# Fitting a minibinder to a haloacid dehalogenase

The starting design is a helical minibinder of 76 residues, and its target is a haloacid dehalogenase from Arthrobacter.

Target: MPALVLFDLDGTLVDPAGAITGGISRALQARGLPVPAEHVLDAMVGPPLGESLRRLARVPEAEVGEVIRLYRADYRAAGMSGSRVYPGIVPALERLAAEGTLLAVVTQKPTPIAVELLQVQGLAGYFESIHGAAMDDLEGASGKDLGKIPILAEALERYAGRFSHAVMVGDRHYDLEAAAHHGIDAVAVGWGFAADGELAAAGAATVAASVEELQEQLKALDEGIRQSGGSR

Starting binder: DEITELIARAGEQGTDEAAEAVVRAFIAEQKRQGRTNLEIRMMLMSAVDFGKGLLPPKKAKRLARIAYALIKELRQ

Co-folded model of the target and the binder:
Amino acid sequence: MPALVLFDLDGTLVDPAGAITGGISRALQARGLPVPAEHVLDAMVGPPLGESLRRLARVPEAEVGEVIRLYRADYRAAGMSGSRVYPGIVPALERLAAEGTLLAVVTQKPTPIAVELLQVQGLAGYFESIHGAAMDDLEGASGKDLGKIPILAEALERYAGRFSHAVMVGDRHYDLEAAAHHGIDAVAVGWGFAADGELAAAGAATVAASVEELQEQLKALDEGIRQSGGSR
Amino acid sequence: DEITELIARAGEQGTDEAAEAVVRAFIAEQKRQGRTNLEIRMMLMSAVDFGKGLLPPKKAKRLARIAYALIKELRQ
Repeated sequence: MPALVLFDLDGTLVDPAGAITGGISRALQARGLPVPAEHVLDAMVGPPLGESLRRLARVPEAEVGEVIRLYRADYRAAGMSGSRVYPGIVPALERLAAEGTLLAVVTQKPTPIAVELLQVQGLAGYFESIHGAAMDDLEGASGKDLGKIPILAEALERYAGRFSHAVMVGDRHYDLEAAAHHGIDAVAVGWGFAADGELAAAGAATVAASVEELQEQLKALDEGIRQSGGSR
Repeated sequence: DEITELIARAGEQGTDEAAEAVVRAFIAEQKRQGRTNLEIRMMLMSAVDFGKGLLPPKKAKRLARIAYALIKELRQ
């Protein structure tokens, strides 16, 4: 059976290139709400948007849903096309596909938006499935942030019985914690949005500094499983 | 909420030791409420993430250093 490799989207496959902070700023302006200082906006990249709006931008609860709606409309209108695929990703996906690897996306981005981004960026055809957050999960975002745990669960269930091992690839603690929770391997990548020390604290023994190193780590995991799985 | 409160209380402390005591007390309280080590690690990660926007840079870096060390303890 082939390996299953699950990729995060923002900060792993695609560089948002300022589209997230710009979109949040414009959405807040459209509602006549204060726009935070730049360093606060930067801190809003990564965490769930609703939590960032409540905690960092101090958006009133009654406004959170509409700000999210406006942000998503802006992202579809401009942000997706302004994003960039990281160097080396396309060749790496091609090599994994040629090896028969099962490929999926696991993201906190809403599924319809993630699908559209991957289509705009020319990546959608590499992935058998794309798993994101619910489009209208306004109540569940605050206080019950399980990160990617439930999204990764959905992906693993879809491939049940079809893979020898699974590997979660991502640039943030969300990715590593979800992998640990489900008892699968992870590869942390160093070109995204993790703070200094974040990935080590989340359990990464090494961090892939390049797509070439990512491929080396994936190959090492595949070789280790093949040797162990041959005796099982 | 309890993440914002943790950030504020840790940031108010004048010494590294006092800030660490605040974070350790938070962990002890979460354990008493029945949260797993995984859940507590995720809460501490959220505190670091949001602390970058809620605290001055030096205080945010202090919180990150303390939280990351305690997250590693919770993994053992």

The binder's third helix makes most of the contact. Its Leu38 and Met42 lie against the target's Ile149, its Asp49 pairs with the target's Arg172, and its Phe50 rests near the target's Arg55 and Leu56. The fourth helix covers the target's surface around Ala201.

Every structure here, and every gain, loss or tie, is computed rather than measured. Each round makes one or more swaps in the binder and compares the result with the parent sequence, the best design so far.

## Helix 4 at the target's alanines

Round 1 changes lysine 72, which lies against the target's Ala200 and Ala201, to isoleucine. With this swap, the complex is predicted to be more stable. Ile72 touches only Ala201, but a compact hydrocarbon side chain probably suits an alanine surface better than a flexible, charged one. It is carried into the parent sequence.

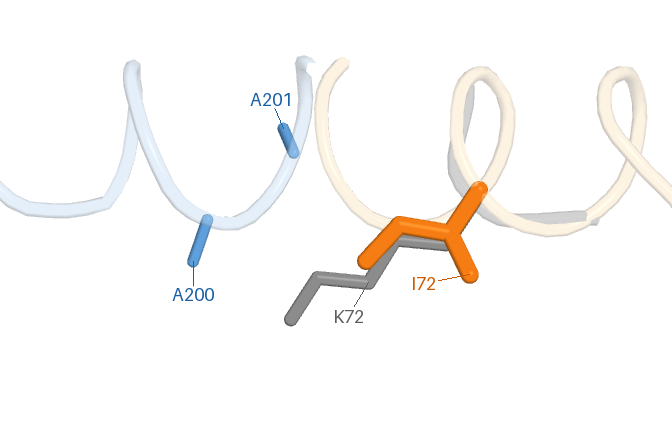
Lysine 72 (old side chain, gray) to isoleucine (new, orange), with the target's Ala200 and Ala201 in blue. In every panel, a dashed line is a polar contact in that particular model; the text goes by what most predictions agree on, which may be fewer bonds.

## Along helix 3

Round 2 swaps glutamate 39, which has no lasting contact with the target, to glutamine. The design ends up a weaker predicted binder. Gln39 just grazes the target's Leu146. The lost negative charge may matter, but the contacts don't explain the drop.

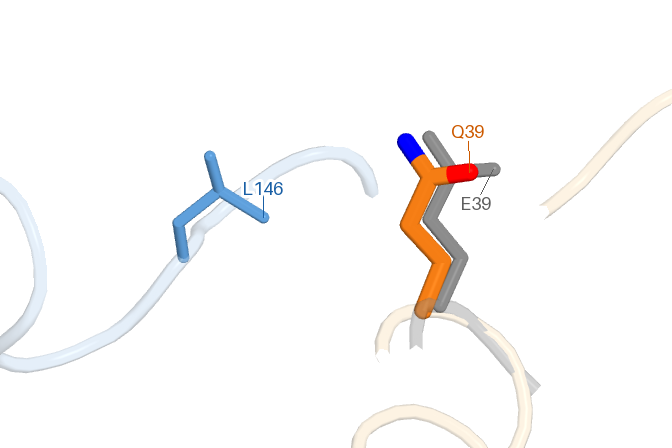
Glutamate 39 to glutamine, beside the target's Leu146.

Round 3 repeats that swap and adds phenylalanine 50 to isoleucine and leucine 54 to tyrosine. Phe50 nestles among the target's Pro47, Glu51, Ser52, Arg55 and Leu56, and Leu54 also touches Leu56. The computed verdict is a large loss. Ile50 reaches only Arg55 and Leu56, Tyr54 moves to the target's Arg58, and the binder's Arg41 loses its salt bridge to the target's Glu177. Thinner packing is a plausible cause, though no single swap can take the blame.

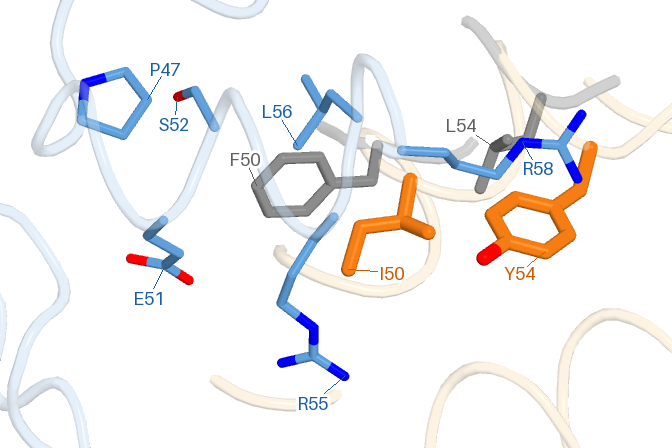
Phenylalanine 50 to isoleucine and leucine 54 to tyrosine, with the target's Pro47, Arg55, Leu56 and Arg58.

## Position 68 and nearby side chains

Round 4 changes tyrosine 68, whose ring covers the target's Gly197, Glu198 and Ala201, to asparagine. As far as predicted binding goes, this is highly detrimental. Asn68 keeps only Ala201, and the binder's Met45 slips off that alanine. Glycine and alanine leave a shallow surface that a flat ring can cover and a short amide apparently cannot.

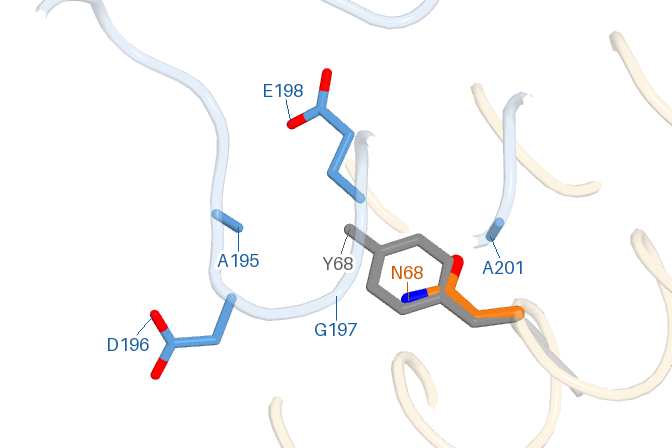
Tyrosine 68 to asparagine, with the target's Gly197, Glu198 and Ala201.

Round 5 combines tyrosine 68 to asparagine with serine 46 to tyrosine and arginine 75 to methionine. Ser46 skims the target's Gly143, and Arg75 leans on its Ala202. Predicted affinity is sharply reduced. Tyr46 hydrogen-bonds to the target's Asp145 and meets its Pro48 and Tyr174, while Met75 hardly reaches the alanines. Asn68 is costly on its own, and these additions do not rescue it.

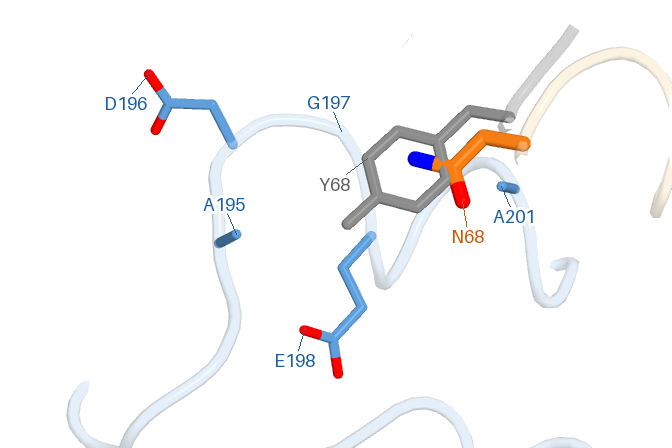
Tyrosine 68 to asparagine, with the target's Ala195 through Glu198 and Ala201.

## The body of helix 3

Round 6 swaps phenylalanine 50, from its seat between the target's Pro47 and Leu56, to proline. The computed binding call is a heavy loss, and the binder can no longer be placed reliably. Proline removes the ring and cannot donate a helical backbone hydrogen bond, so both packing and helix shape may suffer.

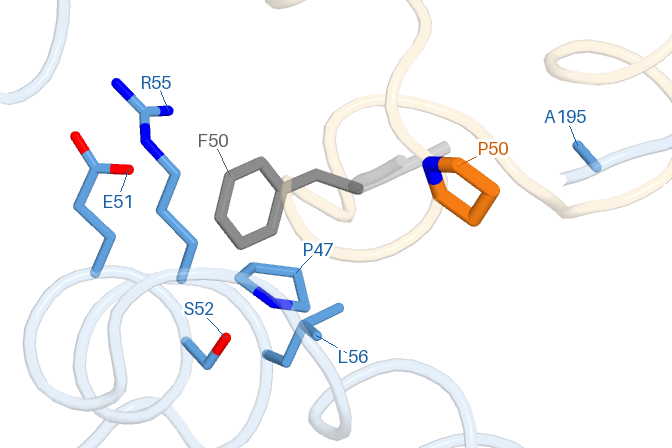
Phenylalanine 50 to proline, with the target's Pro47, Glu51, Ser52, Arg55 and Leu56.

Round 7 changes leucine 38 to isoleucine, methionine 42 to leucine and glycine 53 to methionine. On the target, Leu38 touches Ile149 and His181, Met42 touches Leu146, and Gly53 brushes His39, Val40, Ala43 and Leu56. With these swaps, the complex is expected to be far less stable. No trustworthy pose emerges. Methionine might crowd the space that glycine leaves, but that is a guess.

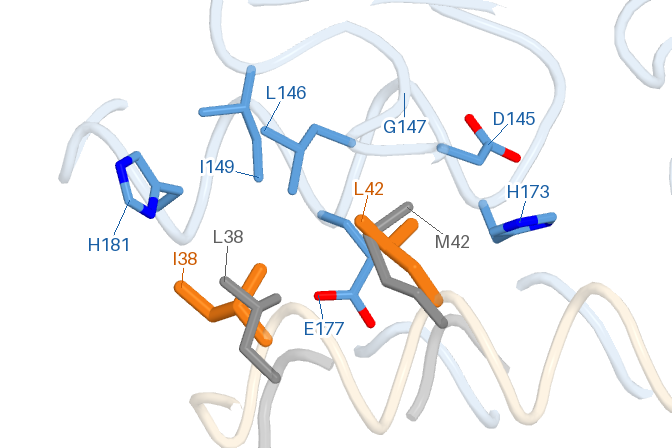
Methionine 42 to leucine and leucine 38 to isoleucine, with the target's Leu146, Ile149 and His181.

## Rings at position 68

Round 8 takes tyrosine 68, on the target's Gly197, Glu198 and Ala201, to tryptophan. The modelled binder ends up much weaker. Trp68 leaves Gly197 and Glu198, hydrogen-bonds to the target's His173 and covers Ala201 and Ala202, both of which the binder's Met45 loses. The larger ring seems to displace its neighbor.

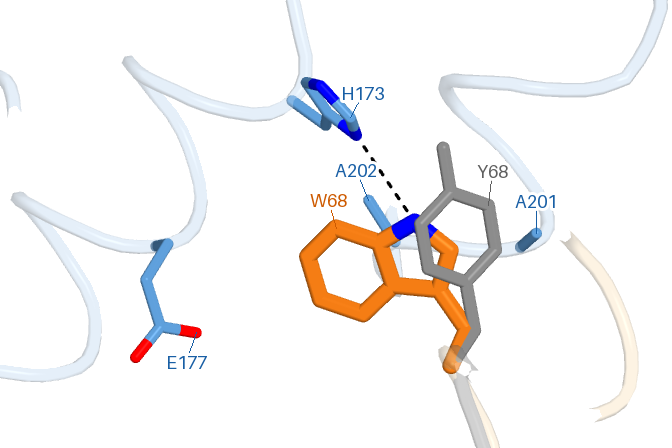
Tyrosine 68 to tryptophan, with the old binder laid onto the new pose near the target's His173, Ala201 and Ala202.

Round 9 changes the same tyrosine 68 to phenylalanine. The computed verdict is neutral, so tyrosine stays. Phe68 covers the same target residues, which suggests that ring size and shape matter here and the hydroxyl is dispensable.

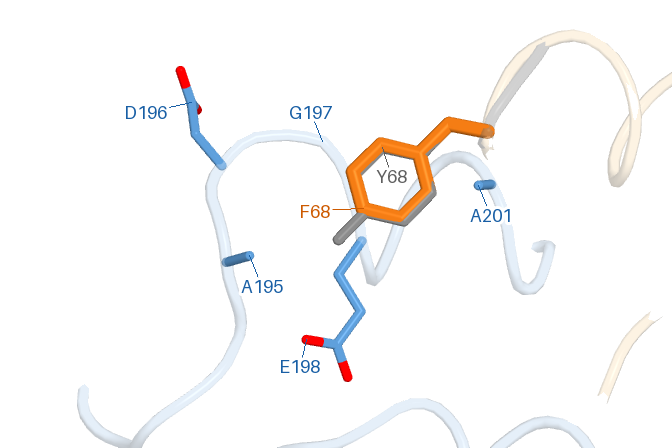
Tyrosine 68 to phenylalanine, with the target's Gly197, Glu198 and Ala201.

## Charges on helix 3

Round 10 swaps glutamate 39 to arginine, methionine 42 to leucine and lysine 52 to glutamate. Glu39 has no regular partner, Met42 touches the target's Leu146, and Lys52 sits near the target's similarly charged Arg172. For predicted binding, the combination is very harmful. The pose shifts: Arg39 pairs with the target's Glu38 and Asp42, Leu42 finds its Phe193, and Glu52 meets its Pro87. Reversing charges may relocate a binder instead of fixing a local repulsion, though Leu42 could also contribute.

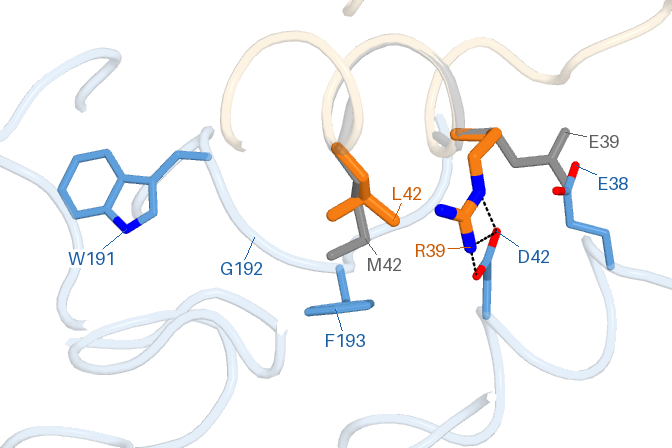
Methionine 42 to leucine and glutamate 39 to arginine, with the old binder laid onto the new pose near the target's Glu38, Asp42 and Phe193.

## Against the target's Ala201

Round 11 changes isoleucine 71, which rests on the target's Ala201, to phenylalanine. Computed affinity falls steeply. Phe71 makes only glancing contact, and the binder's Met45 and Ile72 both lose Ala201. The ring is probably too bulky for this close fit.

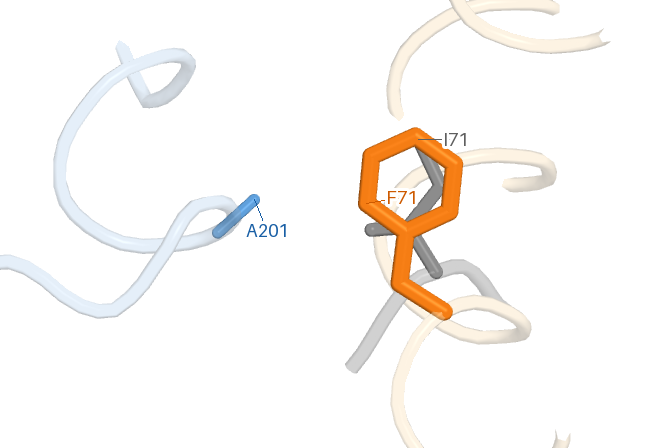
Isoleucine 71 to phenylalanine, beside the target's Ala201.

## Around the target's Arg55 and Leu56

Round 12 swaps threonine 4, which just brushes the target's Arg55, to valine. The predicted call is no change, and threonine stays. Val4 sits more firmly on Arg55, but this peripheral contact seems to add little.

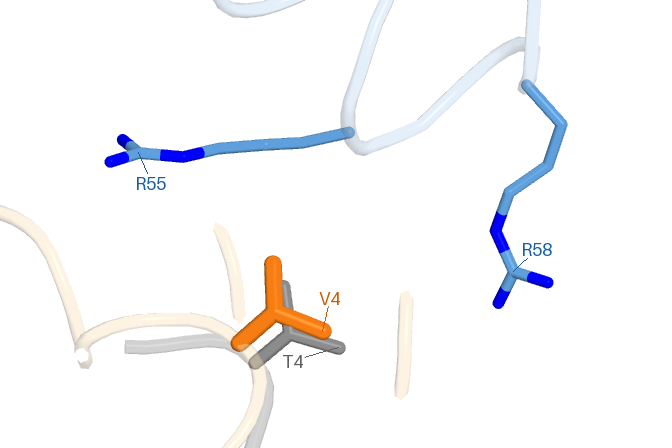
Threonine 4 to valine, with the target's Arg55 and Arg58.

Round 13 changes leucine 54, against the target's Leu56, to methionine. With this swap, the modelled complex is about as stable as before, so leucine is kept. Met54 makes the same contact, as might be expected of a similarly sized hydrophobic side chain.

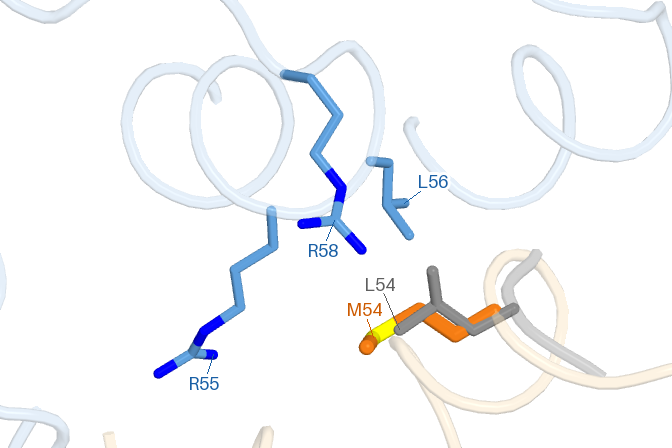
Leucine 54 to methionine, with the target's Arg55, Leu56 and Arg58.

## Facing the target's Arg172 and Ile149

Round 14 swaps aspartate 1 to glutamate, leucine 38 to methionine and aspartate 49 to tyrosine. On the target, Asp1 pairs with Arg55, Leu38 touches Ile149 and His181, and Asp49 pairs with Arg172 and hydrogen-bonds to His173. The design ends up a far weaker predicted binder. Glu1 only skims Arg55, Met38 keeps Ile149, and Tyr49 lies against Pro47 and Arg172. Losing the salt bridges is a likely cause.

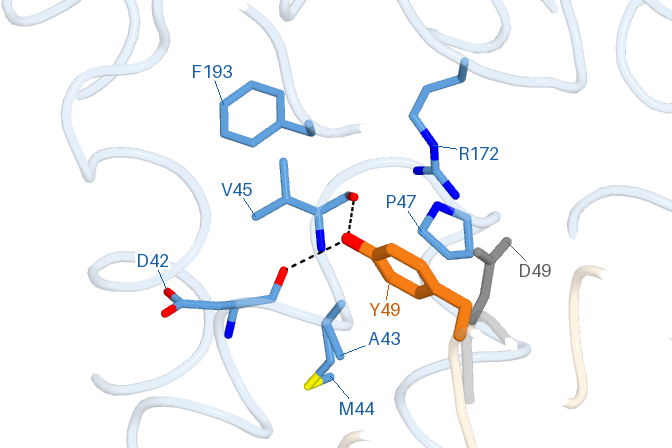
Aspartate 49 to tyrosine, with the target's Pro47, Arg172 and Phe193.

Round 15 changes arginine 35, which lies against the target's Lys144, to lysine, along with leucine 38 to phenylalanine and aspartate 49 to glutamate. The computed verdict is a loss. Lys35 lets go of the target, and Phe38 touches its Ile149 and Glu177. Glu49 keeps the Arg172 salt bridge but not the His173 hydrogen bond. Preserving the charges is evidently not enough for this combination.

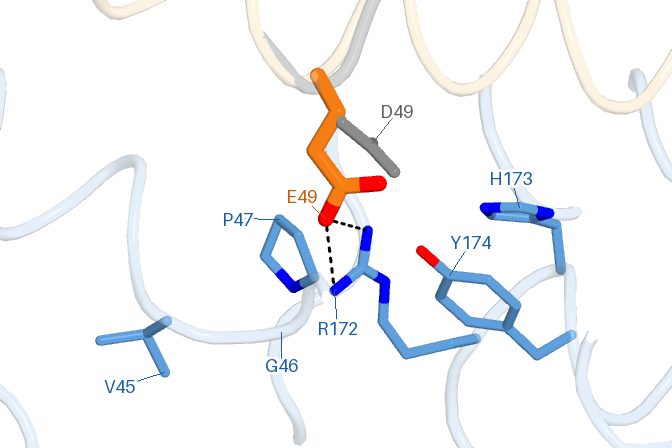
Aspartate 49 to glutamate, with the target's Pro47, Arg172 and His173.

Round 16 revisits those positions with arginine 35 to asparagine, leucine 38 to phenylalanine and aspartate 49 to tyrosine. As far as modelled binding goes, the set is detrimental. Asn35 hydrogen-bonds to the target's Lys144, Phe38 also reaches its Leu146, and Tyr49 hydrogen-bonds to its Arg172, Glu198 and nearby backbone. These new contacts may not repay the lost salt bridge, although Phe38, shared with the previous round, is also a suspect.

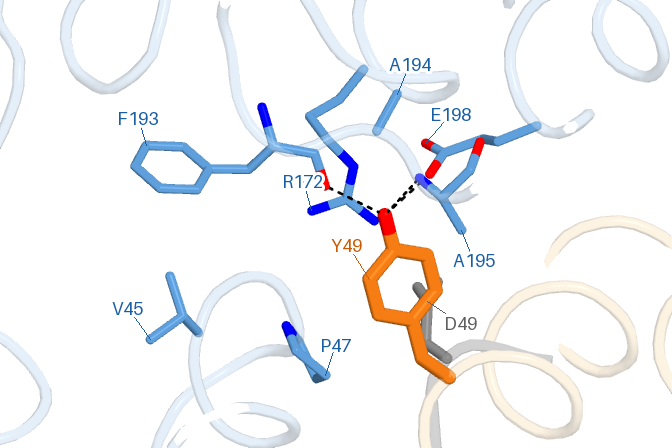
Aspartate 49 to tyrosine, with the target's Arg172, Phe193, Ala195 and Glu198.

Round 17 swaps only leucine 38, on the target's Ile149 and His181, to asparagine. Predicted affinity is essentially unchanged, and leucine remains. Asn38 has no stable contact and the binder's Arg41 loses its salt bridge, while its Met42 takes over Ile149. That substitution may compensate, or this edge may simply contribute little.

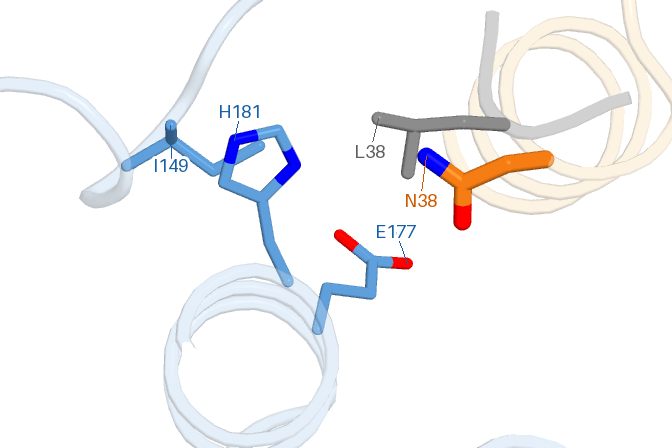
Leucine 38 to asparagine, with the target's Ile149, Glu177 and His181.

## Across the target's His173 and Glu177

Round 18 changes methionine 42 to tyrosine, methionine 45 to tyrosine and arginine 65 to aspartate. Met42 touches the target's Leu146, Met45 spans its His173, Ala201 and Ala202, and Arg65 makes no lasting contact. The computed binding call is a gain, and all three swaps are kept.

Tyr42 spreads over the target's Leu146, Ile149, His173, Tyr174 and Glu177. Tyr45 lies on His173 and Ala202 and hydrogen-bonds to Glu177, while Asp65 stays clear. The binder's Asp49 loses its His173 hydrogen bond, so that bond appears optional. Tyrosine's ring and hydroxyl plausibly suit this partly polar surface, but no swap is tested alone.

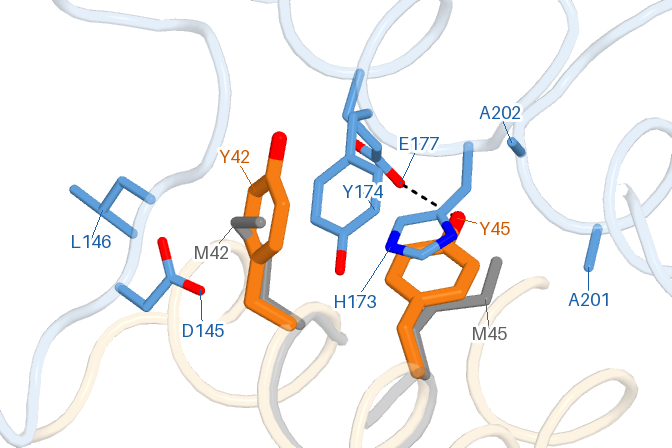
Methionines 42 and 45 to tyrosine, with the target's Leu146, His173, Tyr174, Glu177 and Ala202.

## The whole interface

The best design carries Tyr42, Tyr45, Asp65 and Ile72. It is predicted to bind far better than the start, with a confidently modelled interface.

Final binder: DEITELIARAGEQGTDEAAEAVVRAFIAEQKRQGRTNLEIRYMLYSAVDFGKGLLPPKKAKRLADIAYALIIELRQ

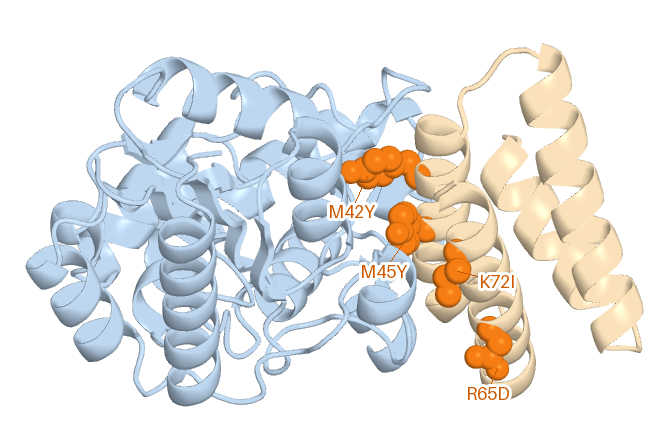
The final complex, with the target pale blue, the binder pale orange and side chains that differ from the start as orange spheres.

The predictions favor a tyrosine or phenylalanine at binder position 68, lying over the target's Gly197 and Glu198, and isoleucines at 71 and 72 against its Ala201. On helix 3 they favor Phe50 between the target's Pro47 and Leu56 and, on evidence from combined swaps, Asp49 facing its Arg172 and tyrosines at 42 and 45 over its His173 and Glu177. Binder positions 4, 38 and 54 tolerate some change.

They disfavor asparagine or tryptophan at 68, phenylalanine at 71, proline at 50 and glutamine at 39. Around the target's alanines, side chains that fit alongside their neighbors appear to matter more than added bulk or an extra hydrogen bond.